Walking Through a Minibinder for a TfoX/Sxy Family Protein

The target is a TfoX/Sxy family DNA transformation protein from Actinospicaceae, and the binder is a 92-residue minibinder.

Target sequence: MGTVIHGLSIDRAVNIGPVLSARLRSVGIESLEQLKRQGALEVWQLIAEQTPPEECVHTLLALEGAIRATRWTAIDQAERDRLVAAAGLDG

Starting binder sequence: SKKEEKVKEKLKEILEELMKEEEPDRERTRERLKKILEKYGIRSLRRAKKILHRAVEEVAKKIDSEELAQKLLLAEMFISGLIHEIIEEMNQ

Predicted structure:
């Protein structure tokens, strides 16, 4: 008999409060495992399509931080710059 | 530019105020942001968001807790949404 491994509920992930949790659930992300599998950038793009006025690149950092179990404000500058560039928002 | 630095500093003030508030006043904040954008001639969403990004990055350097990081993120989302509305109004 195989074992099904369930990921941590997205509500309990680092950086993920009630607002961001609701956004994630609206695009089909209910667990940290699902977020890790789909990746922060792709999930962020789905959220940005749904809620454009409120979407910002720091939400992408929050998702990446959740994957890494790190508060988004602690992500180092090199990684922050790389994520901004990947999102197409660097100047 | 000196005007973009002034806008950035005003956005930092608003961010920090919102982080302290349990129930931010949307109408008051919107009018404050509108006056700033109009005074300094910021009519491009891309430019406004770049200035906001810089303001958030500077506040984030002072954040050492998950609670404050979440409050900062929420404040940015709140301001970003208002800026979007204001810029649309300014440009028809």
């Amino acid at each position: 008999m195989g074992t099904v491994i369930h990921g941590l509920s997205i509500d309990r992930a680092v950086n993920i409060g009630p607002v961001l949790s609701a956004r994630l659930r609206s695009v089909g992300i209910e667990s940290l495992e699902q977020l890790k599998r789909q990746g922060a950038l792709e999930v962020w793009q789905l959220i940005a399509e749904q809620t454009p006025p409120e979407e910002c690149v720091h939400t992408l950092l929050a998702l990446e931080g959740a994957i890494r179990a790190t508060r988004w404000t602690a992500i180092d500058q090199a990684e922050r710059d790389r994520l901004v560039a990947a999102a197409g928002l660097d100047g | 530019s000196k005007k973009e630095e002034k806008v950035k500093e005003k956005l930092k003030e608003i961010l920090e105020e919102l982080m302290k508030e349990e129930e931010p006043d949307r109408e008051r904040t919107r009018e404050r942001l509108k006056k700033i954008l109009e005074k300094y001639g910021i009519r491009s969403l891309r430019r406004a968001k770049k200035i906001l990004h810089r303001a958030v990055e500077e506040v984030a350097k002072k954040i050492d807790s998950e609670e404050l990081a979440q409050k900062l993120l929420l404040a940015e989302m709140f301001i970003s949404g208002l800026i979007h509305e204001i810029i649309e109004e300014m440009n028809q």

Every structure and every outcome described here is computed: each verdict condenses a model's view of the interface, and nothing was measured at the bench.

The first design carries D64N+L73S, made on the starting binder, which serves as the first baseline. D64 sits in the loop before the binder's helix 4 and only grazes the target's R71. L73, on helix 4, rests against the target's H58 and W72. The D64N+L73S variant is predicted to bind the target far worse, so the baseline stays. N64 still just grazes R71, while S73 loses H58 and keeps only a slight touch on W72. A likely reason is that serine is too small and too polar to replace leucine's greasy contact with those two rings.

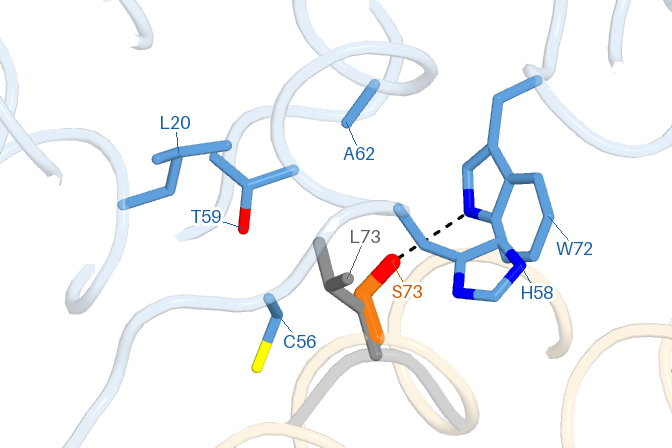
In this close-up of L73S, the old side chain is gray, the new one orange, and the target's residues, including H58 and W72, blue. These views use one predicted model apiece and draw its polar contacts as dashes; some don't hold up in repeat predictions, and the text doesn't count them.

The second design tries R47I+M77R. R47, on helix 3 of the binder, has no steady contact with the target. M77, on helix 4, lightly brushes the target's V19, E54, C56 and T59. Predicted effect of R47I+M77R on the target: probable improvement. Both substitutions are carried forward in a new baseline. I47 still touches nothing steadily, but R77 forms a salt bridge with the target's E54 and lies against R23 as well. Opposite charges attract, so the pairing with E54 probably helps, even with the like charge of R23 close by. Elsewhere, the backbone of I63 gains a hydrogen bond to the target's T73, and A69 now contacts R71.

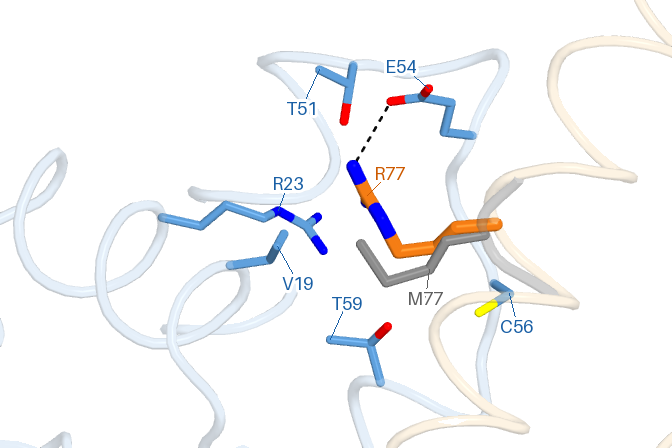
Close-up of M77R with the target's V19, R23, T51, E54, C56 and T59.

On this baseline comes D64E+L74M. D64 still only grazes the target's R71, and L74, on helix 4, nestles against the target's V19. Following D64E+L74M, the modelled binder–target complex shows impaired binding, and the baseline is kept. E64 grazes R71 just as D64 did, whereas M74 has no steady contact. R77 also loses its salt bridge with the target's E54, and Q70 its contact with N15. K49 gains a side-chain hydrogen bond to the backbone of the target's P52, which evidently does not make up the difference. The lost charge pairing at E54 is one plausible cause.

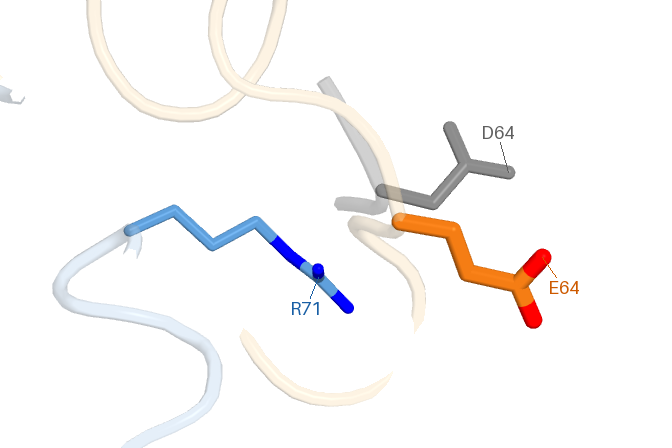
Close-up of D64E with the target's R71.

The next design combines A60L+E66Y+R77P. A60, on helix 3, fits against the target's W72 and T73. E66, near the start of helix 4, contacts the target's V14, and R77 holds its salt bridge with E54. The A60L+E66Y+R77P variant is predicted to bind the target far worse, and the baseline stands. The model no longer settles on a reliable placement for the binder, so there are no new contacts to read. Proline is a poor fit inside a helix, which may well contribute, but three changes at once leave the blame shared.

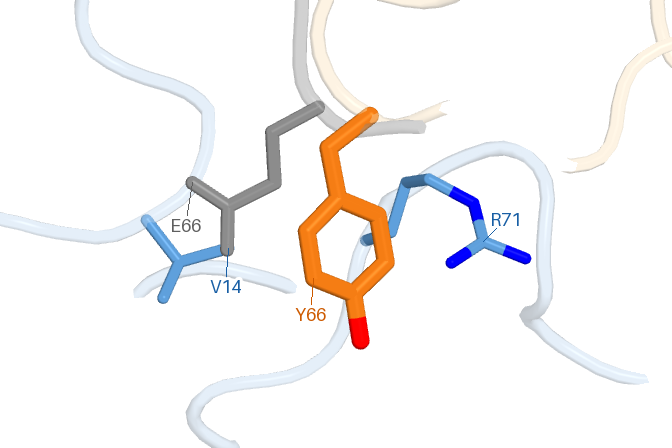
Close-up of E66Y, laid onto the earlier design's pose, with the target's V14 and R71.

E76D+R77P+S80D follows, all on helix 4. E76 hydrogen-bonds to the target's H58 and lies against C56 and H58. R77 pairs with E54. The side chain of S80 hydrogen-bonds to the backbone of the target's P53 and sits against E54. Predicted effect of E76D+R77P+S80D on the target: probable impairment, and a large one. The baseline is unchanged. D76 keeps the hydrogen bond to H58, but P77 has no steady contact and D80 loses its bond to P53. The likely trouble is charge: the arginine that balanced E54 is gone, and an aspartate now sits near that same glutamate.

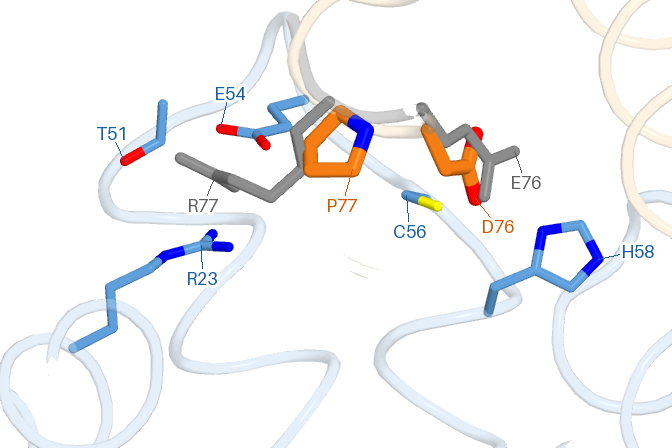
Close-up of R77P and E76D with the target's R23, T51, E54, C56 and H58.

Now consider V56I+E57D+E66N. V56, on helix 3, rests against the target's H58. E57, beside it, hydrogen-bonds to H58 and forms a salt bridge with the target's R80. E66 contacts V14. Following V56I+E57D+E66N, the modelled binder–target complex shows strongly impaired binding, and the baseline remains. Yet I56 still touches H58, and D57 keeps both its hydrogen bond and its salt bridge. Only N66 visibly weakens, now just grazing V14 and R71. These contacts do not explain so large a drop.

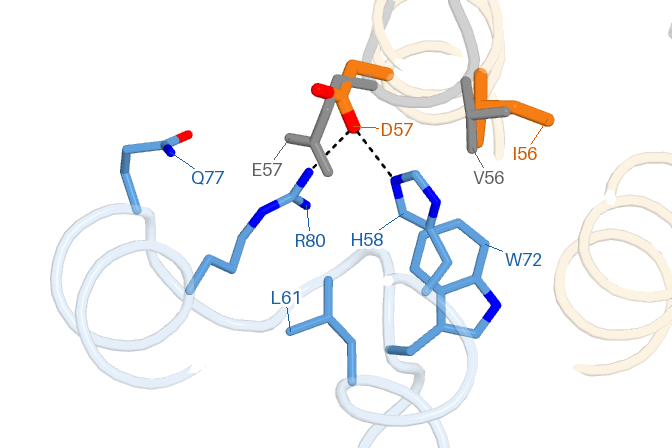
Close-up of E57D and V56I with the target's H58, L61, W72, Q77 and R80.

E66D+L72V+R77H brings three more helix 4 changes. E66 touches the target's V14, L72 lies against W72, and R77 pairs with E54. The E66D+L72V+R77H variant is predicted to bind the target far worse, so nothing is carried forward. D66 gains a salt bridge with the target's R71, and V72 still reaches W72. H77 contacts C56 and hydrogen-bonds to T59, but the salt bridge with E54 is gone. Histidine is shorter than arginine and often uncharged, so it is probably a weaker partner for that glutamate.

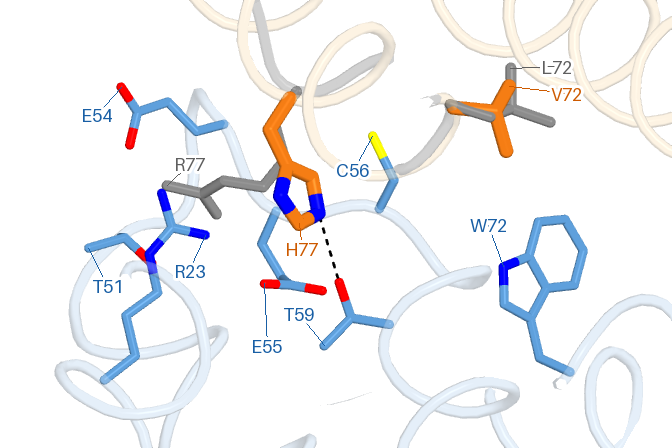
Close-up of R77H and L72V with target residues including R23, E54, C56, T59 and W72.

The following design carries K34R+H53F+A69G. K34, on helix 2, has no steady contact. H53, on helix 3, lies against the target's H58. A69, on helix 4, touches R71 and W72, and its backbone hydrogen-bonds to W72. Predicted effect of K34R+H53F+A69G on the target: probable improvement. All three substitutions join the baseline. R34 still contacts nothing steadily. F53 reaches the target's V57 and V84 as well as H58, and G69 keeps the backbone hydrogen bond while giving up its side-chain contacts. The greasy, aromatic phenylalanine probably suits two valines and a histidine better than histidine did, though the design does not isolate its effect.

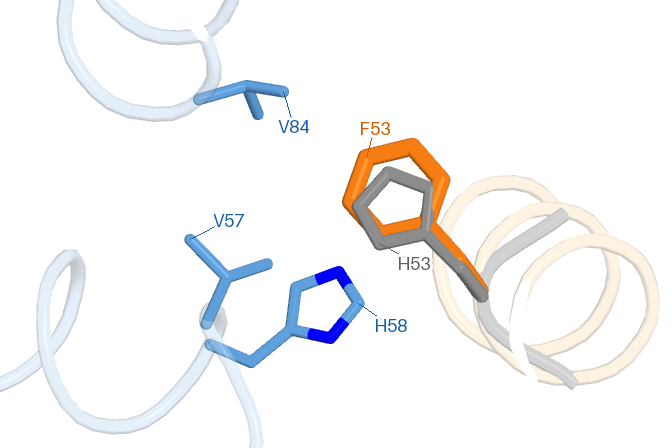
Close-up of H53F with the target's V57, H58 and V84.

On the updated baseline, A60Y+L73S is tried. A60 sits against the target's W72 and T73, and L73 against H58 and W72. Following A60Y+L73S, the modelled binder–target complex shows strongly impaired binding, and the baseline holds. The model finds no dependable placement, so the new contacts cannot be read. Tyrosine is far larger than alanine, and the space beside W72 and T73 may not admit it. L73S may share the blame.

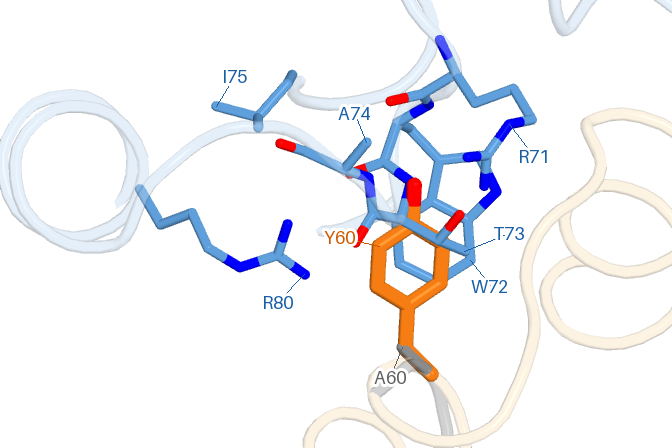
Close-up of A60Y, laid onto the earlier design's pose, with target residues including R71, W72 and T73.

E66Y+L72H+S80D returns to helix 4. In the current baseline E66 touches both V14 and R71 of the target, L72 lies against W72, and S80 hydrogen-bonds to the backbone of P53. The E66Y+L72H+S80D variant is predicted to bind the target far worse, and the baseline stays. Again the modelled pose is too uncertain to show contacts. One possible factor is D80, whose negative charge would sit near the target's E54.

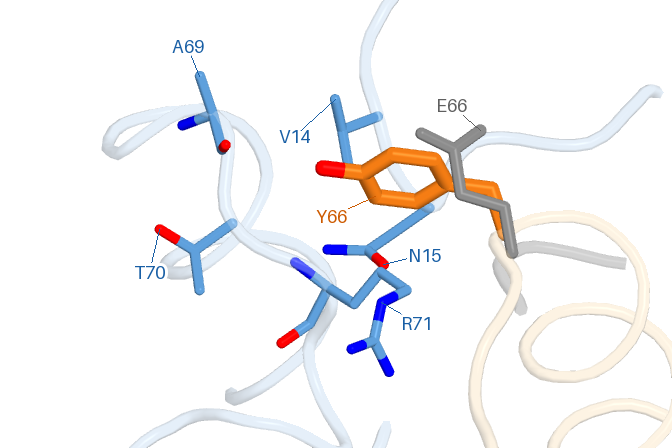
Close-up of E66Y, laid onto the earlier design's pose, with target residues including V14 and R71.

E66D+R77P pairs two positions already seen. E66 touches V14 and R71. R77 now forms salt bridges with both E54 and E55 of the target and hydrogen-bonds to T51. Predicted effect of E66D+R77P on the target: probable impairment. The baseline is kept. D66 forms a salt bridge with R71, and the side chain of Q70 gains hydrogen bonds to the backbone of the target's N15 and G17. P77 still lies against E54 and C56, but it cannot form a salt bridge. The loss of that positive charge beside two glutamates plausibly outweighs the gains.

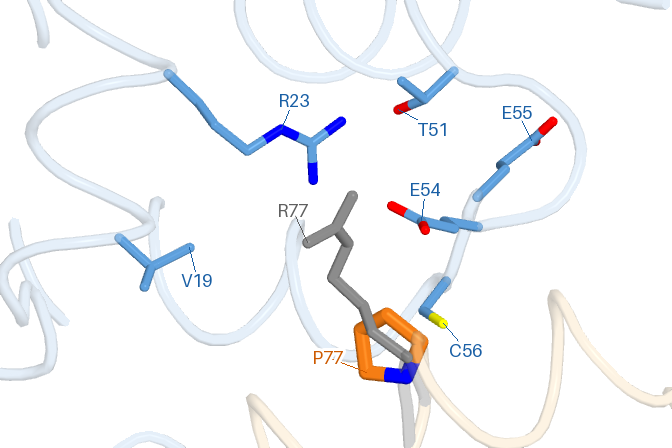
Close-up of R77P with the target's V19, R23, T51, E54, E55 and C56.

F53L+A60I+E66L makes three positions greasy and aliphatic. F53 covers the target's V57, H58 and V84, A60 sits against W72 and T73, and E66 touches V14 and R71. Following F53L+A60I+E66L, the modelled binder–target complex shows strongly impaired binding, and the baseline is unchanged. No trustworthy pose emerges. Leucine lacks the flat aromatic ring that phenylalanine offers H58, which may matter, but the three changes cannot be separated.

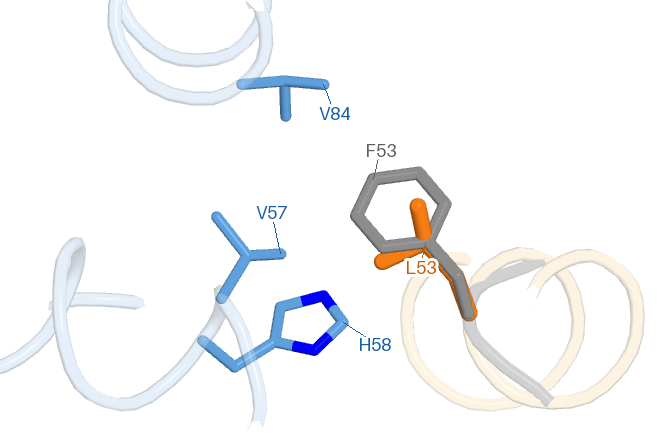
Close-up of F53L, laid onto the earlier design's pose, with the target's V57, H58 and V84.

E57M+G69K+E76A alters both helices at the interface. E57 bonds to the target's H58 and forms a salt bridge with R80, the backbone of G69 hydrogen-bonds to W72, and E76 hydrogen-bonds to H58. The E57M+G69K+E76A variant is predicted to bind the target far worse, so the baseline stands. The binder's placement is again unresolved. Neither methionine nor alanine can replace a glutamate's charge, so the polar contacts with H58 and R80 are probably lost.

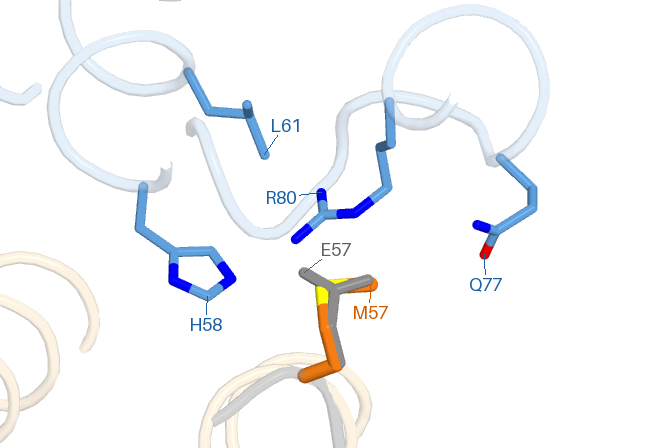
Close-up of E57M, laid onto the earlier design's pose, with the target's H58, L61, Q77 and R80.

F53I+E57A targets neighbouring turns of helix 3. F53 lies against V57, H58 and V84 of the target, and E57 engages H58 and R80. Predicted effect of F53I+E57A on the target: probable impairment, and a large one. The baseline remains. The model gives no reliable view of the new contacts. Alanine has no charge to offer R80, a likely part of the loss, alongside the missing ring at position 53.

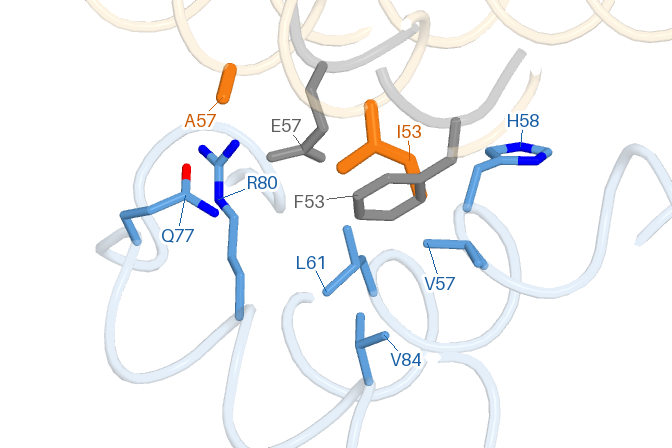
Close-up of F53I and E57A with target residues including V57, H58, R80 and V84.

F53M+G69Y+E76A comes next. F53 covers V57, H58 and V84, G69 reaches W72 through its backbone, and E76 hydrogen-bonds to H58. Following F53M+G69Y+E76A, the modelled binder–target complex shows strongly impaired binding, and the baseline is retained. No dependable pose is found. Tyrosine is bulky where glycine has no side chain at all, so it may keep the backbone from sitting close to W72.

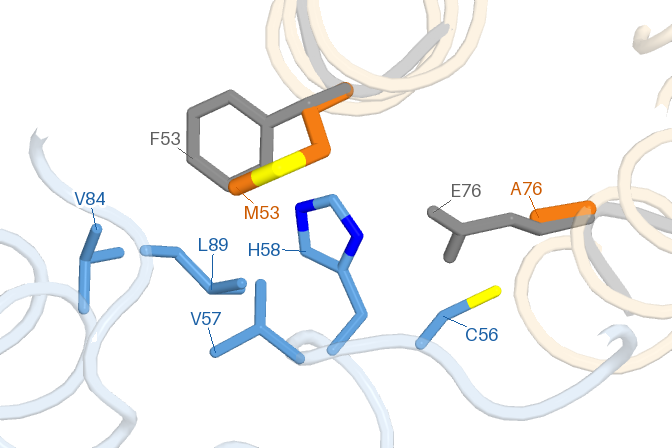
Close-up of F53M and E76A, laid onto the earlier design's pose, with target residues including C56, V57, H58 and V84.

D64E+E66L+E76N changes three acidic residues. D64 grazes the target's R71, E66 touches V14 and R71, and E76 hydrogen-bonds to H58 and lies against C56. The D64E+E66L+E76N variant is predicted to bind the target far worse, and the baseline stays. The pose cannot be trusted, so the contacts are unknown. Leucine at 66 removes a negative charge close to R71, which is one reasonable suspect.

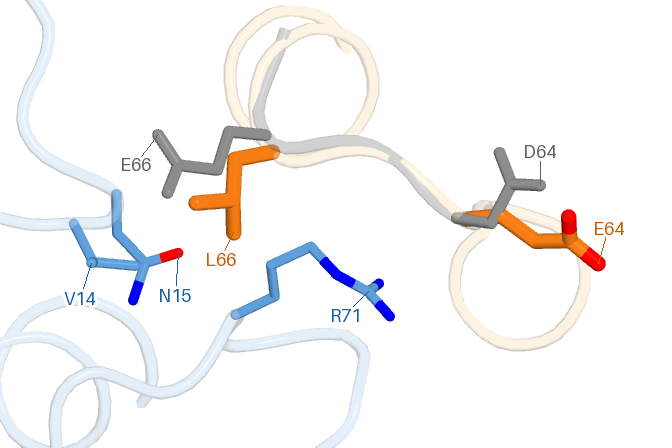
Close-up of E66L and D64E, laid onto the earlier design's pose, with the target's V14, N15 and R71.

S65Q+E66Y+L74V spans the loop and helix 4. S65 grazes the target's R71, E66 touches V14 and R71, and L74 rests against V19. Predicted effect of S65Q+E66Y+L74V on the target: probable impairment, again large. The baseline is kept. With no reliable pose, the contacts cannot say which of the three changes matters most.

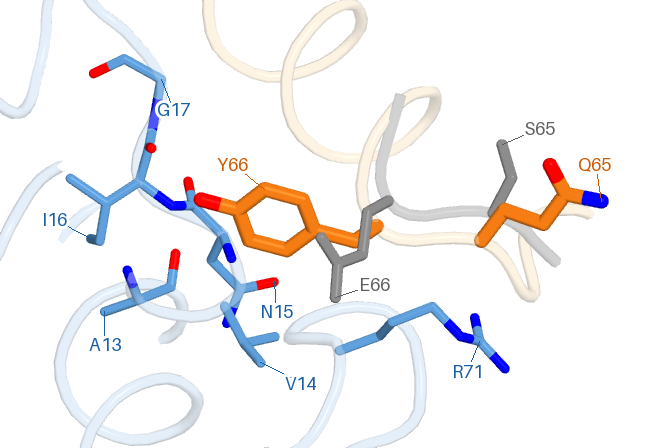
Close-up of E66Y and S65Q, laid onto the earlier design's pose, with target residues including V14, N15 and R71.

The overall best is therefore the K34R+H53F+A69G design, which also carries R47I+M77R. It is predicted to bind far better than the starting binder, with a confidently modelled interface.

Final binder sequence: SKKEEKVKEKLKEILEELMKEEEPDRERTRERLRKILEKYGIRSLRIAKKILFRAVEEVAKKIDSEELGQKLLLAERFISGLIHEIIEEMNQ

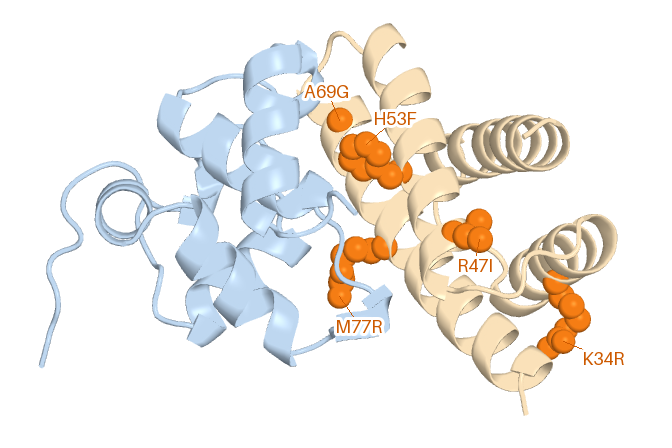
The whole final complex, with the target pale blue, the binder pale orange, and the side chains that differ from the start shown as orange spheres.

What does this target want from a binder? No substitution was tried alone, so these lessons are what the predictions favor, not proven single effects. Near the target's E54 and E55, they favor a positive side chain: arginine at 77 arrives with an improvement, while proline and histidine there appear only in weaker designs. Against V57, H58 and V84, they favor an aromatic residue at 53. Phenylalanine arrives with an improvement, and leucine, isoleucine and methionine all accompany large losses.

Close to W72, the predictions favor small residues. Alanine at 60 is never bettered by leucine, isoleucine or tyrosine, and glycine at 69 does well where lysine and tyrosine do not. Leucines at 72, 73 and 74 supply greasy contact with W72, H58 and V19, and every replacement tried there comes with a loss.

Acidic residues at 57 and 76 serve H58, and E57 also serves R80. Even aspartate at these positions appears only in much weaker designs, though its key polar contacts survive, so the cause may lie with its companions. Glutamate at 66, beside V14 and R71, is likewise never improved upon. Serine at 80 suits the backbone of P53, and aspartate there risks repulsion from E54. What to avoid, then, is bulk beside W72, negative charge beside E54, proline within helix 4, and polar replacements for the leucines.